# Mutating a minibinder against 5-formyltetrahydrofolate cyclo-ligase

The starting design is a helical minibinder of 70 residues that rests its first two helices, and the loop between them, on 5-formyltetrahydrofolate cyclo-ligase from Flavobacteriales.

Target sequence: MKKNVRKEYLAKRKQFTTTEINAWSLKIADIFLNSEFTQHQTFHVFLSMPKFNEVNTQYIIDELLRQGKDVVVPKMDGKQLLSCPYTNETKLVKNSWGIMEPESNQEVSPDKIDVVIVPMLISDAKGNRIGYGGGFYDRFLSSLDEKTKFVGVNFFESVKEDIPREEFDVLLDYLITPNDIYKFDK

Starting binder sequence: QTPKEKAFDKFFKIQEEFAKQAGEKPEEFMDLEIEMMDDIEEAKTEEEFEKLLEEFREEFKEKLEEILKQ

Backbone model:
């Protein structure tokens, strides 16, 4: 069931042009940056892979850095995601999966992360999400402090139908689309 | 260490070795690699894990041969 939904939304997303992706990503960034999230100091933000037609997070990253915020980005380590400091001077390398990540293994403690920007393919009205598979973000999010805000970003609005949830899946706190910010009721 | 954890460790070693030999992989390989991880997560017995790992080794070998043939 989840495999089929994952494939469906990957296919839908692959139809978008770079122009559309960047325009919608700017709207998402504008909504995020005008929110109260920017009162916090430390942000975990995934680095977008253009070939997967992801939300382009560079607009968020650039402004957070300009404001003097601490940005951390994921680095793969087996099933785990490390949280590595990121600046415009950070050397990025391609890992064995073909993903760009920091060369350094320097980490920031999970308890210092205030806000996580969460990648996904689709979410439902309760804050469940379907990601790319493999459970990387569910494992990562489950390791974080209860204070940390989980903010999903997506081009698609949440679907009305309930997404099948496994016991260890972690719920989002918010979703930002090009249209608006939505808070999930927990 | 559980059998599932051992299976993931073996999978990552196989994947890493493949990547060293392959160089620049086609993009669809990441989808395949994630499906392999999902298969390990769903499996329950050591026999299932070993069968999956053998299938993964064979699939990586076939893909490597395709890449090197070019």
């Amino acid at each position: 069931m989840k495999k089929n939904v994952r494939k469906e939304y990957l296919a839908k997303r692959k139809q978008f042009t770079t122009t559309e992706i960047n325009a919608w990503s700017l709207k998402i960034a504008d909504i995020f940056l005008n929110s109260e999230f920017t009162q916090h100091q430390t942000f975990h933000v995934f680095l977008s892979m253009p070939k997967f037609n992801e939300v382009n997070t560079q607009y968020i990253i650039d402004e957070l850095l300009r404001q003097g915020k601490d940005v951390v980005v994921p680095k793969m380590d087996g099933k785990q995601l490390l949280s590595c400091p990121y600046t415009n001077e950070t050397k990025l390398v391609k890992n064995s999966w073909g993903i760009m990540e920091p060369e350094s293994n320097q980490e920031v403690s999970p308890d210092k992360i205030d806000v996580v920007i969460v990648p996904m393919l689709i979410s439902d009205a309760k804050g469940n999400r379907i990601g790319y598979g493999g459970g990387f973000y569910d494992r990562f999010l489950s390791s974080l402090d209860e204070k940390t805000k989980f903010v999903g970003v997506n081009f698609f609005e949440s679907v009305k139908e309930d997404i099948p949830r496994e016991e260890f899946d972690v719920l989002l706190d918010y979703l930002i689309t090009p249209n608006d910010i939505y808070k999930f009721d927990k | 260490q559980t059998p599932k954890e051992k299976a993931f460790d073996k999978f990552f070693k196989i994947q890493e070795e493949f990547a060293k030999q392959a160089g620049e992989k086609p993009e669809e390989f990441m989808d395949l690699e994630i499906e392999m991880m999902d298969d390990i997560e769903e499996a329950k017995t050591e026999e299932e894990f070993e069968k999956l790992l053998e299938e993964f080794r064979e699939e990586f070998k076939e893909k490597l041969e395709e890449i090197l043939k070019q």

Binder residues F11, F12, Q15, M30, E33 and M37 gather around W97, a tryptophan in a target loop. Elsewhere, binder E24, D38 and D39 form salt bridges with target K94, R6 and K3, respectively. All structures and effects on binding described here are computed estimates, not measurements. Each round mutates the template, meaning the best design so far.

## Round 1: Q15I

Q15I, in helix 1, gives a poorer predicted binder. Binder Q15 hydrogen-bonds to target S96, including its backbone, and lies against target W97. The variant cannot be placed reliably, plausibly because an isoleucine side chain makes no hydrogen bonds.

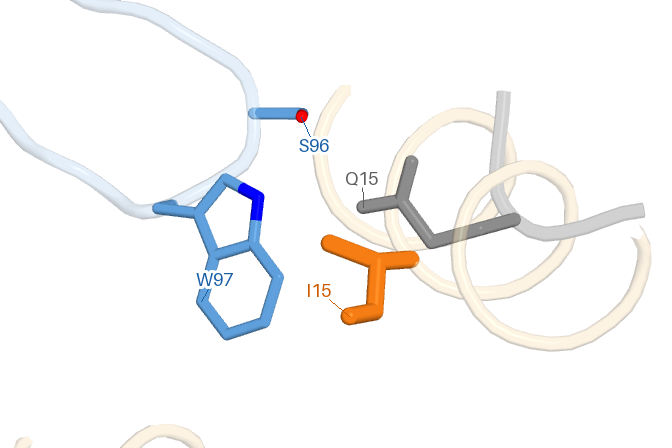
Q15I beside target S96 and W97, with the old side chain gray, the new one orange and target residues blue. These views use one predicted model apiece and draw its polar contacts as dashes; the text follows the consensus of the predictions, so the two can differ.

## Round 2: E27M and E41T

The helix 2 pair E27M and E41T scores far below the template. Binder E27 lies against target K51, while E41 only grazes target R139. No dependable pose emerges. Removing two negative charges near basic residues may be responsible, but the mutations cannot be judged separately.

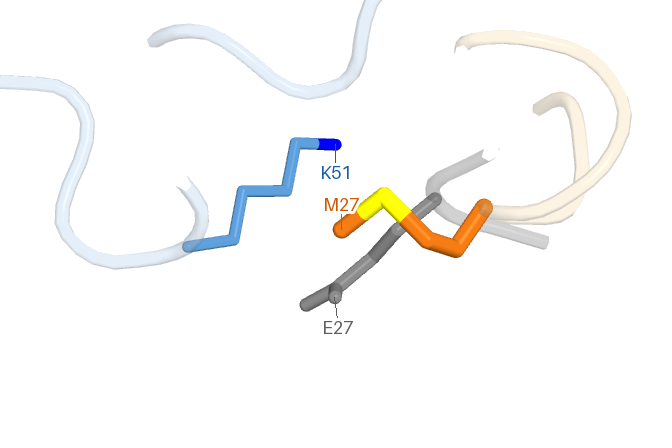
E27M with target K51.

## Round 3: F12V and E41R

F12V with E41R is strongly disfavored by the calculation. In the template, F12 on helix 1 spans target G78, K79 and W97. Valine has much less reach, and arginine brings a positive charge near target R139. Either could explain why the variant's placement is uncertain.

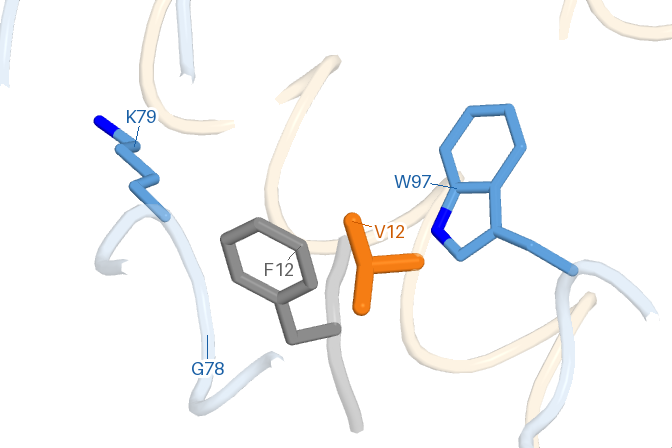
F12V with target G78, K79 and W97.

## Round 4: E27D

E27D scores about level with the template and is not kept. The shorter acid still rests on target K51 and adds a salt bridge to it. Exposed ion pairs compete with water, which may be why the new one brings no evident gain.

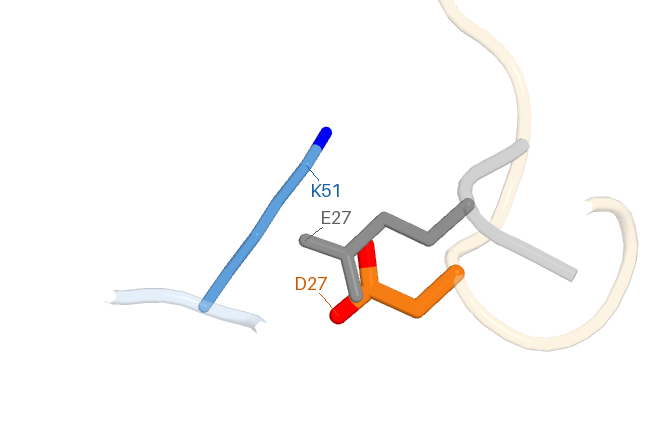
E27D with target K51.

## Round 5: K25Y and E33V

With K25Y and E33V, the modelled interface deteriorates. Binder K25, in the loop, hydrogen-bonds to the backbone of target S96, and E33 on helix 2 leans on target W97. A bulky ring and a short, branched side chain may fit these places poorly, although there is no trustworthy pose to inspect.

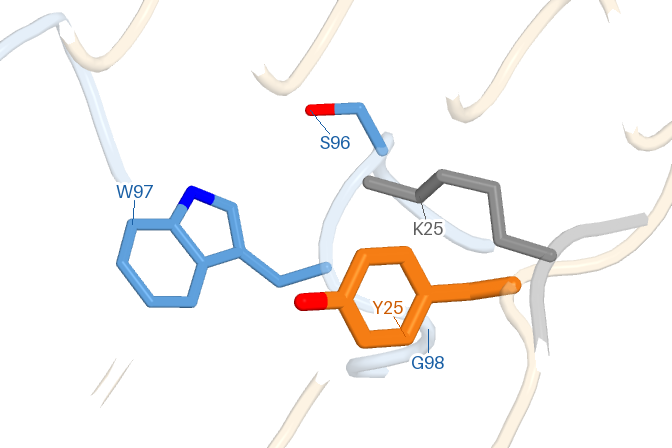
K25Y with target S96, W97 and G98.

## Round 6: A19E and I34V

The variant carrying A19E and I34V is predicted to bind much more weakly. Binder A19 on helix 1 sits against target S96, and I34 on helix 2 covers target Y132 and G133. The variant has no well-defined position: glutamate may crowd the first site, or valine may underfill the second.

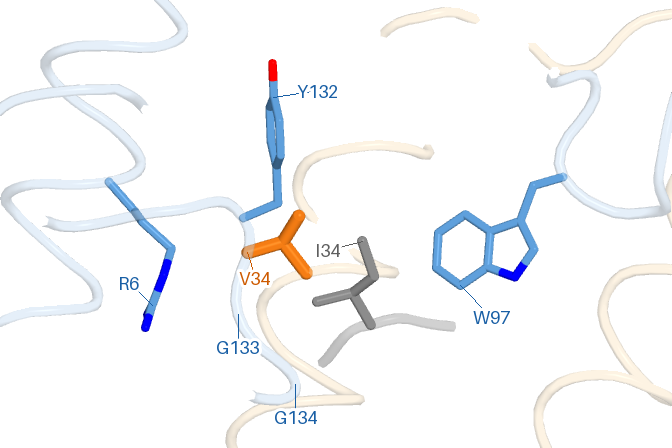
I34V with target R6, W97, Y132, G133 and G134.

## Round 7: F12D and M37L

F12D and M37L together score below the template. Both original side chains touch target W97, and M37 on helix 2 also meets target F136. Aspartate replaces a nonpolar ring with a charge, and leucine is less flexible than methionine. Either might disturb the packing, but the modelled complex is too uncertain to say.

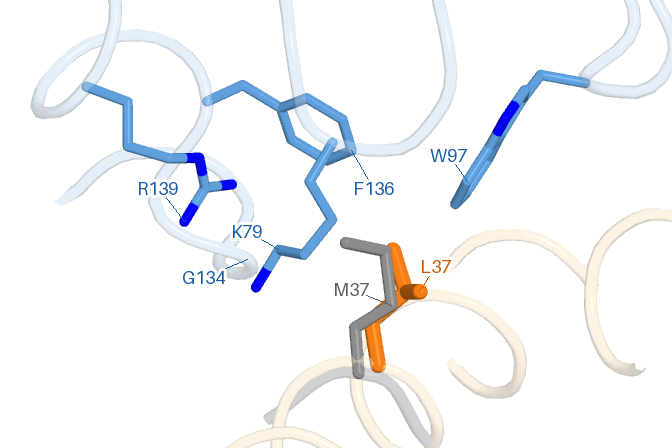
M37L with target K79, W97, G134, F136 and R139.

## Round 8: E24D

E24D, in the binder's loop, yields a far better predicted binder and becomes the template. The salt bridge to target K94 gives way to a backbone hydrogen bond with the same residue, and the binder shifts. Binder P26 now rests on target K94 and S96, and binder D9 forms a salt bridge with target K79. Binder F8, F12 and K25 lose their contacts with target K79, G78 and S96, respectively.

Aspartate keeps the charge, is one methylene shorter and often suits turns. The gain probably reflects the reseating of the whole binder more than any single bond.

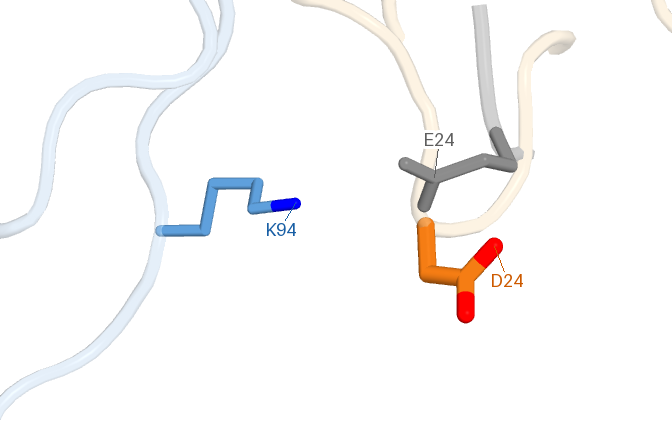
E24D with target K94.

## Round 9: E5Q and D24V

E5Q with D24V scores far below the new template. Binder E5 on helix 1 has no persistent target contact, whereas D24 makes the backbone bond to target K94. The pose becomes unreliable. Branched valine may distort the loop, though a contribution from E5Q cannot be excluded.

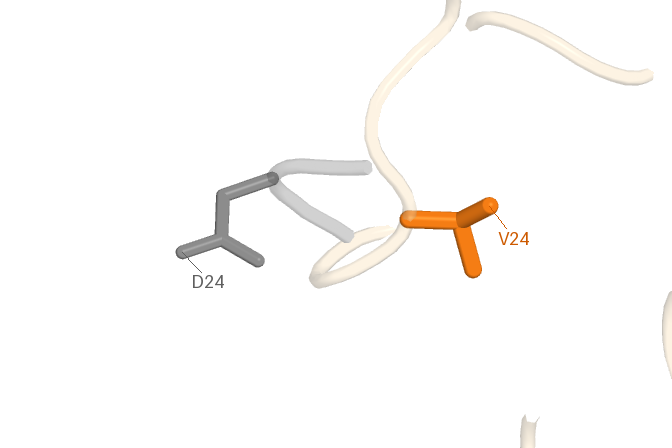
D24V laid onto the template's pose, with no target residue near enough to draw.

## Round 10: Q15K

Q15K leaves predicted binding essentially unchanged, and the template stays. Like glutamine, lysine hydrogen-bonds to the backbone of target S96 and lies along target W97. Taken with Q15I, this suggests that the position needs a long side chain ending in a hydrogen-bond donor.

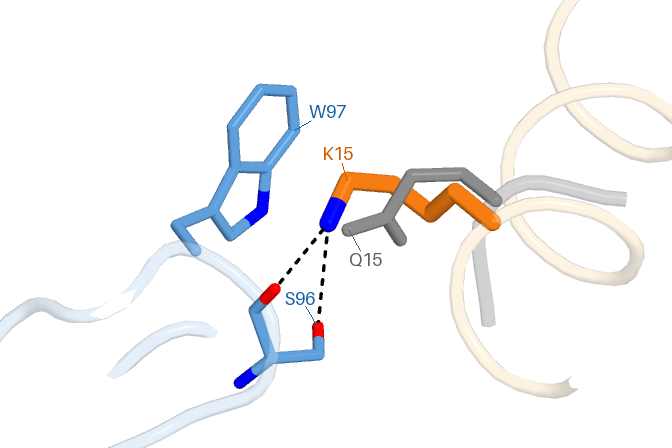
Q15K with target S96 and W97.

## Round 11: F12D and Q15I

Combining F12D and Q15I produces a much poorer predicted binder. In this template, binder F12 touches target K79, W97 and F136, while Q15 holds the target S96 backbone. No convincing pose is found, presumably because aromatic packing and a hydrogen bond are removed together beside target W97.

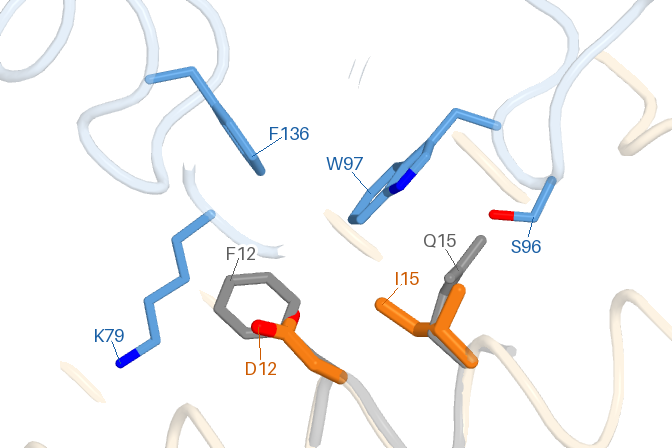
Q15I and F12D laid onto the template's pose, with target K79, S96, W97 and F136.

## Round 12: D31A and E42L

D31A and E42L, both on helix 2, are disfavored by the calculation. Binder D31 forms a salt bridge with target K14 and E42 touches target K3, but neither replacement holds a contact. The binder shifts: its F12 leaves target W97 and F136 for G78, its F8 replaces D9 at target K79, and its Q15 settles against target S96. The two acids may therefore help orient the binder along the target's basic helix, with their individual shares unknown.

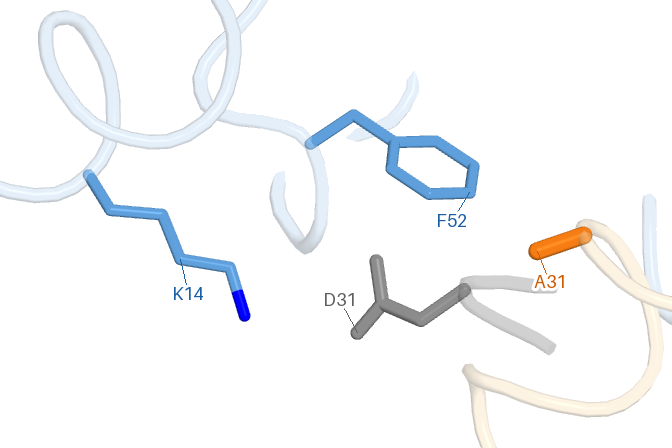
D31A with target K14 and F52.

## Round 13: F12W and D38Q

The modelled interface deteriorates sharply with F12W and D38Q. Binder D38 on helix 2 touches target K3 and forms a salt bridge with target R6, which neutral glutamine cannot reproduce. Tryptophan may also be too large for the space among target K79, W97 and F136. The variant's placement is unresolved, and either mutation could be the cause.

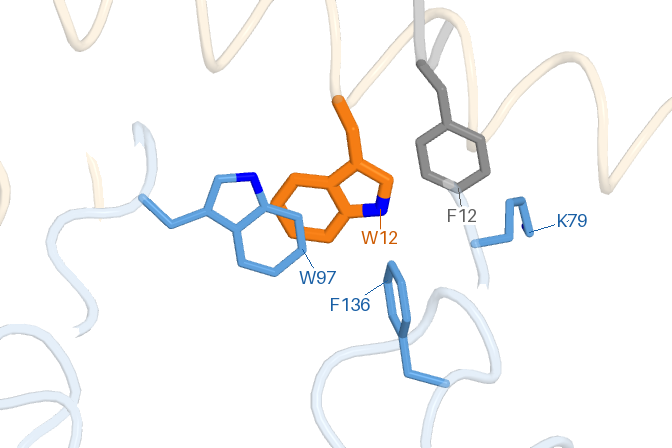
F12W with target K79, W97 and F136.

## Round 14: F29L and E54K

With F29L and E54K, the design is predicted to bind more tightly, and both mutations are carried forward. Neither position, on helices 2 and 3 respectively, keeps a target contact before or after. Elsewhere, binder D31 gains contact with target F52, and E42 loses its packing against target K3. These small changes do not explain the gain.

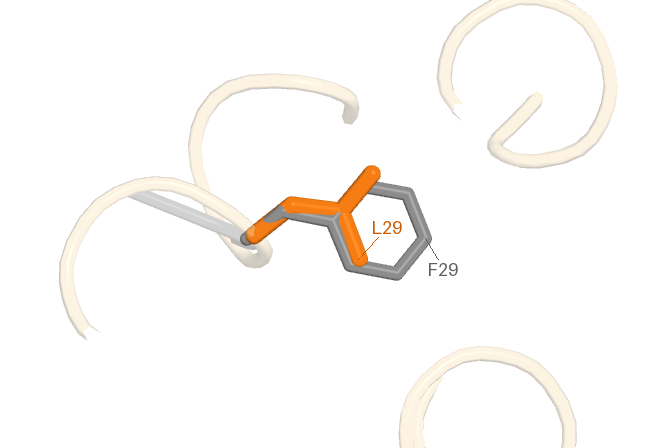
F29L, with no target residue near enough to draw.

## Round 15: A19G and P26A

A19G with P26A scores above the template, and the pair is kept. Binder A19 rests on target S96, which glycine only brushes. At the start of helix 2, the packing of P26 on target K94 and S96 becomes a light touch along target N95 to G98. Binder E28 also loses a salt bridge to target K51. Lighter contacts do not themselves explain the result, though smaller residues may let the neighboring interface settle more comfortably.

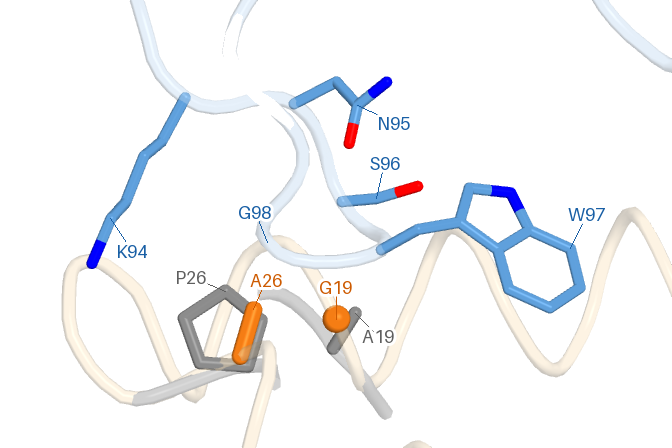
P26A and A19G with target K94, N95, S96, W97 and G98.

## The final design and what the target favors

The best design carries A19G, E24D, P26A, F29L and E54K. It is a far better predicted binder than the starting design, and its interface is modelled with confidence.

Final binder sequence: QTPKEKAFDKFFKIQEEFGKQAGDKAEELMDLEIEMMDDIEEAKTEEEFEKLLKEFREEFKEKLEEILKQ

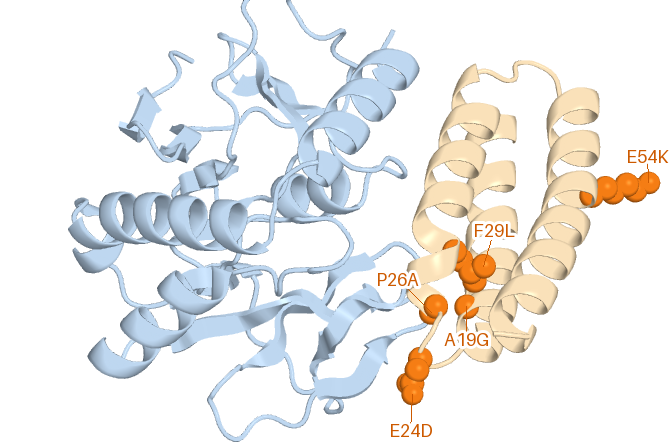
The final complex, with the target pale blue, the binder pale orange and side chains that differ from the start as orange spheres.

The predictions favor a binder that encloses target W97 with F12, Q15, M30, E33 and M37. Binder M30 extends this largely nonpolar patch to target M49, F52 and Y132, and I34 extends it to target R6, L10 and Y132. Binder position 15 does best with a donor that reaches the target S96 backbone, either glutamine or lysine. Facing target K94 to G98, the calculation prefers aspartate at binder position 24 and, as a pair, the small residues G19 and A26.

The surrounding target surface is basic, and the favored design meets it with acids: binder D9 at target K79, E27 at K94, D31 at K14, D38 at R6, and D39 and E42 at K3. The predictions argue against isoleucine at binder position 15. On the weaker evidence of paired mutations, they also argue against replacing binder F12, shortening I34, placing glutamate at 19 or valine at 24, and removing the target-facing acids of helix 2.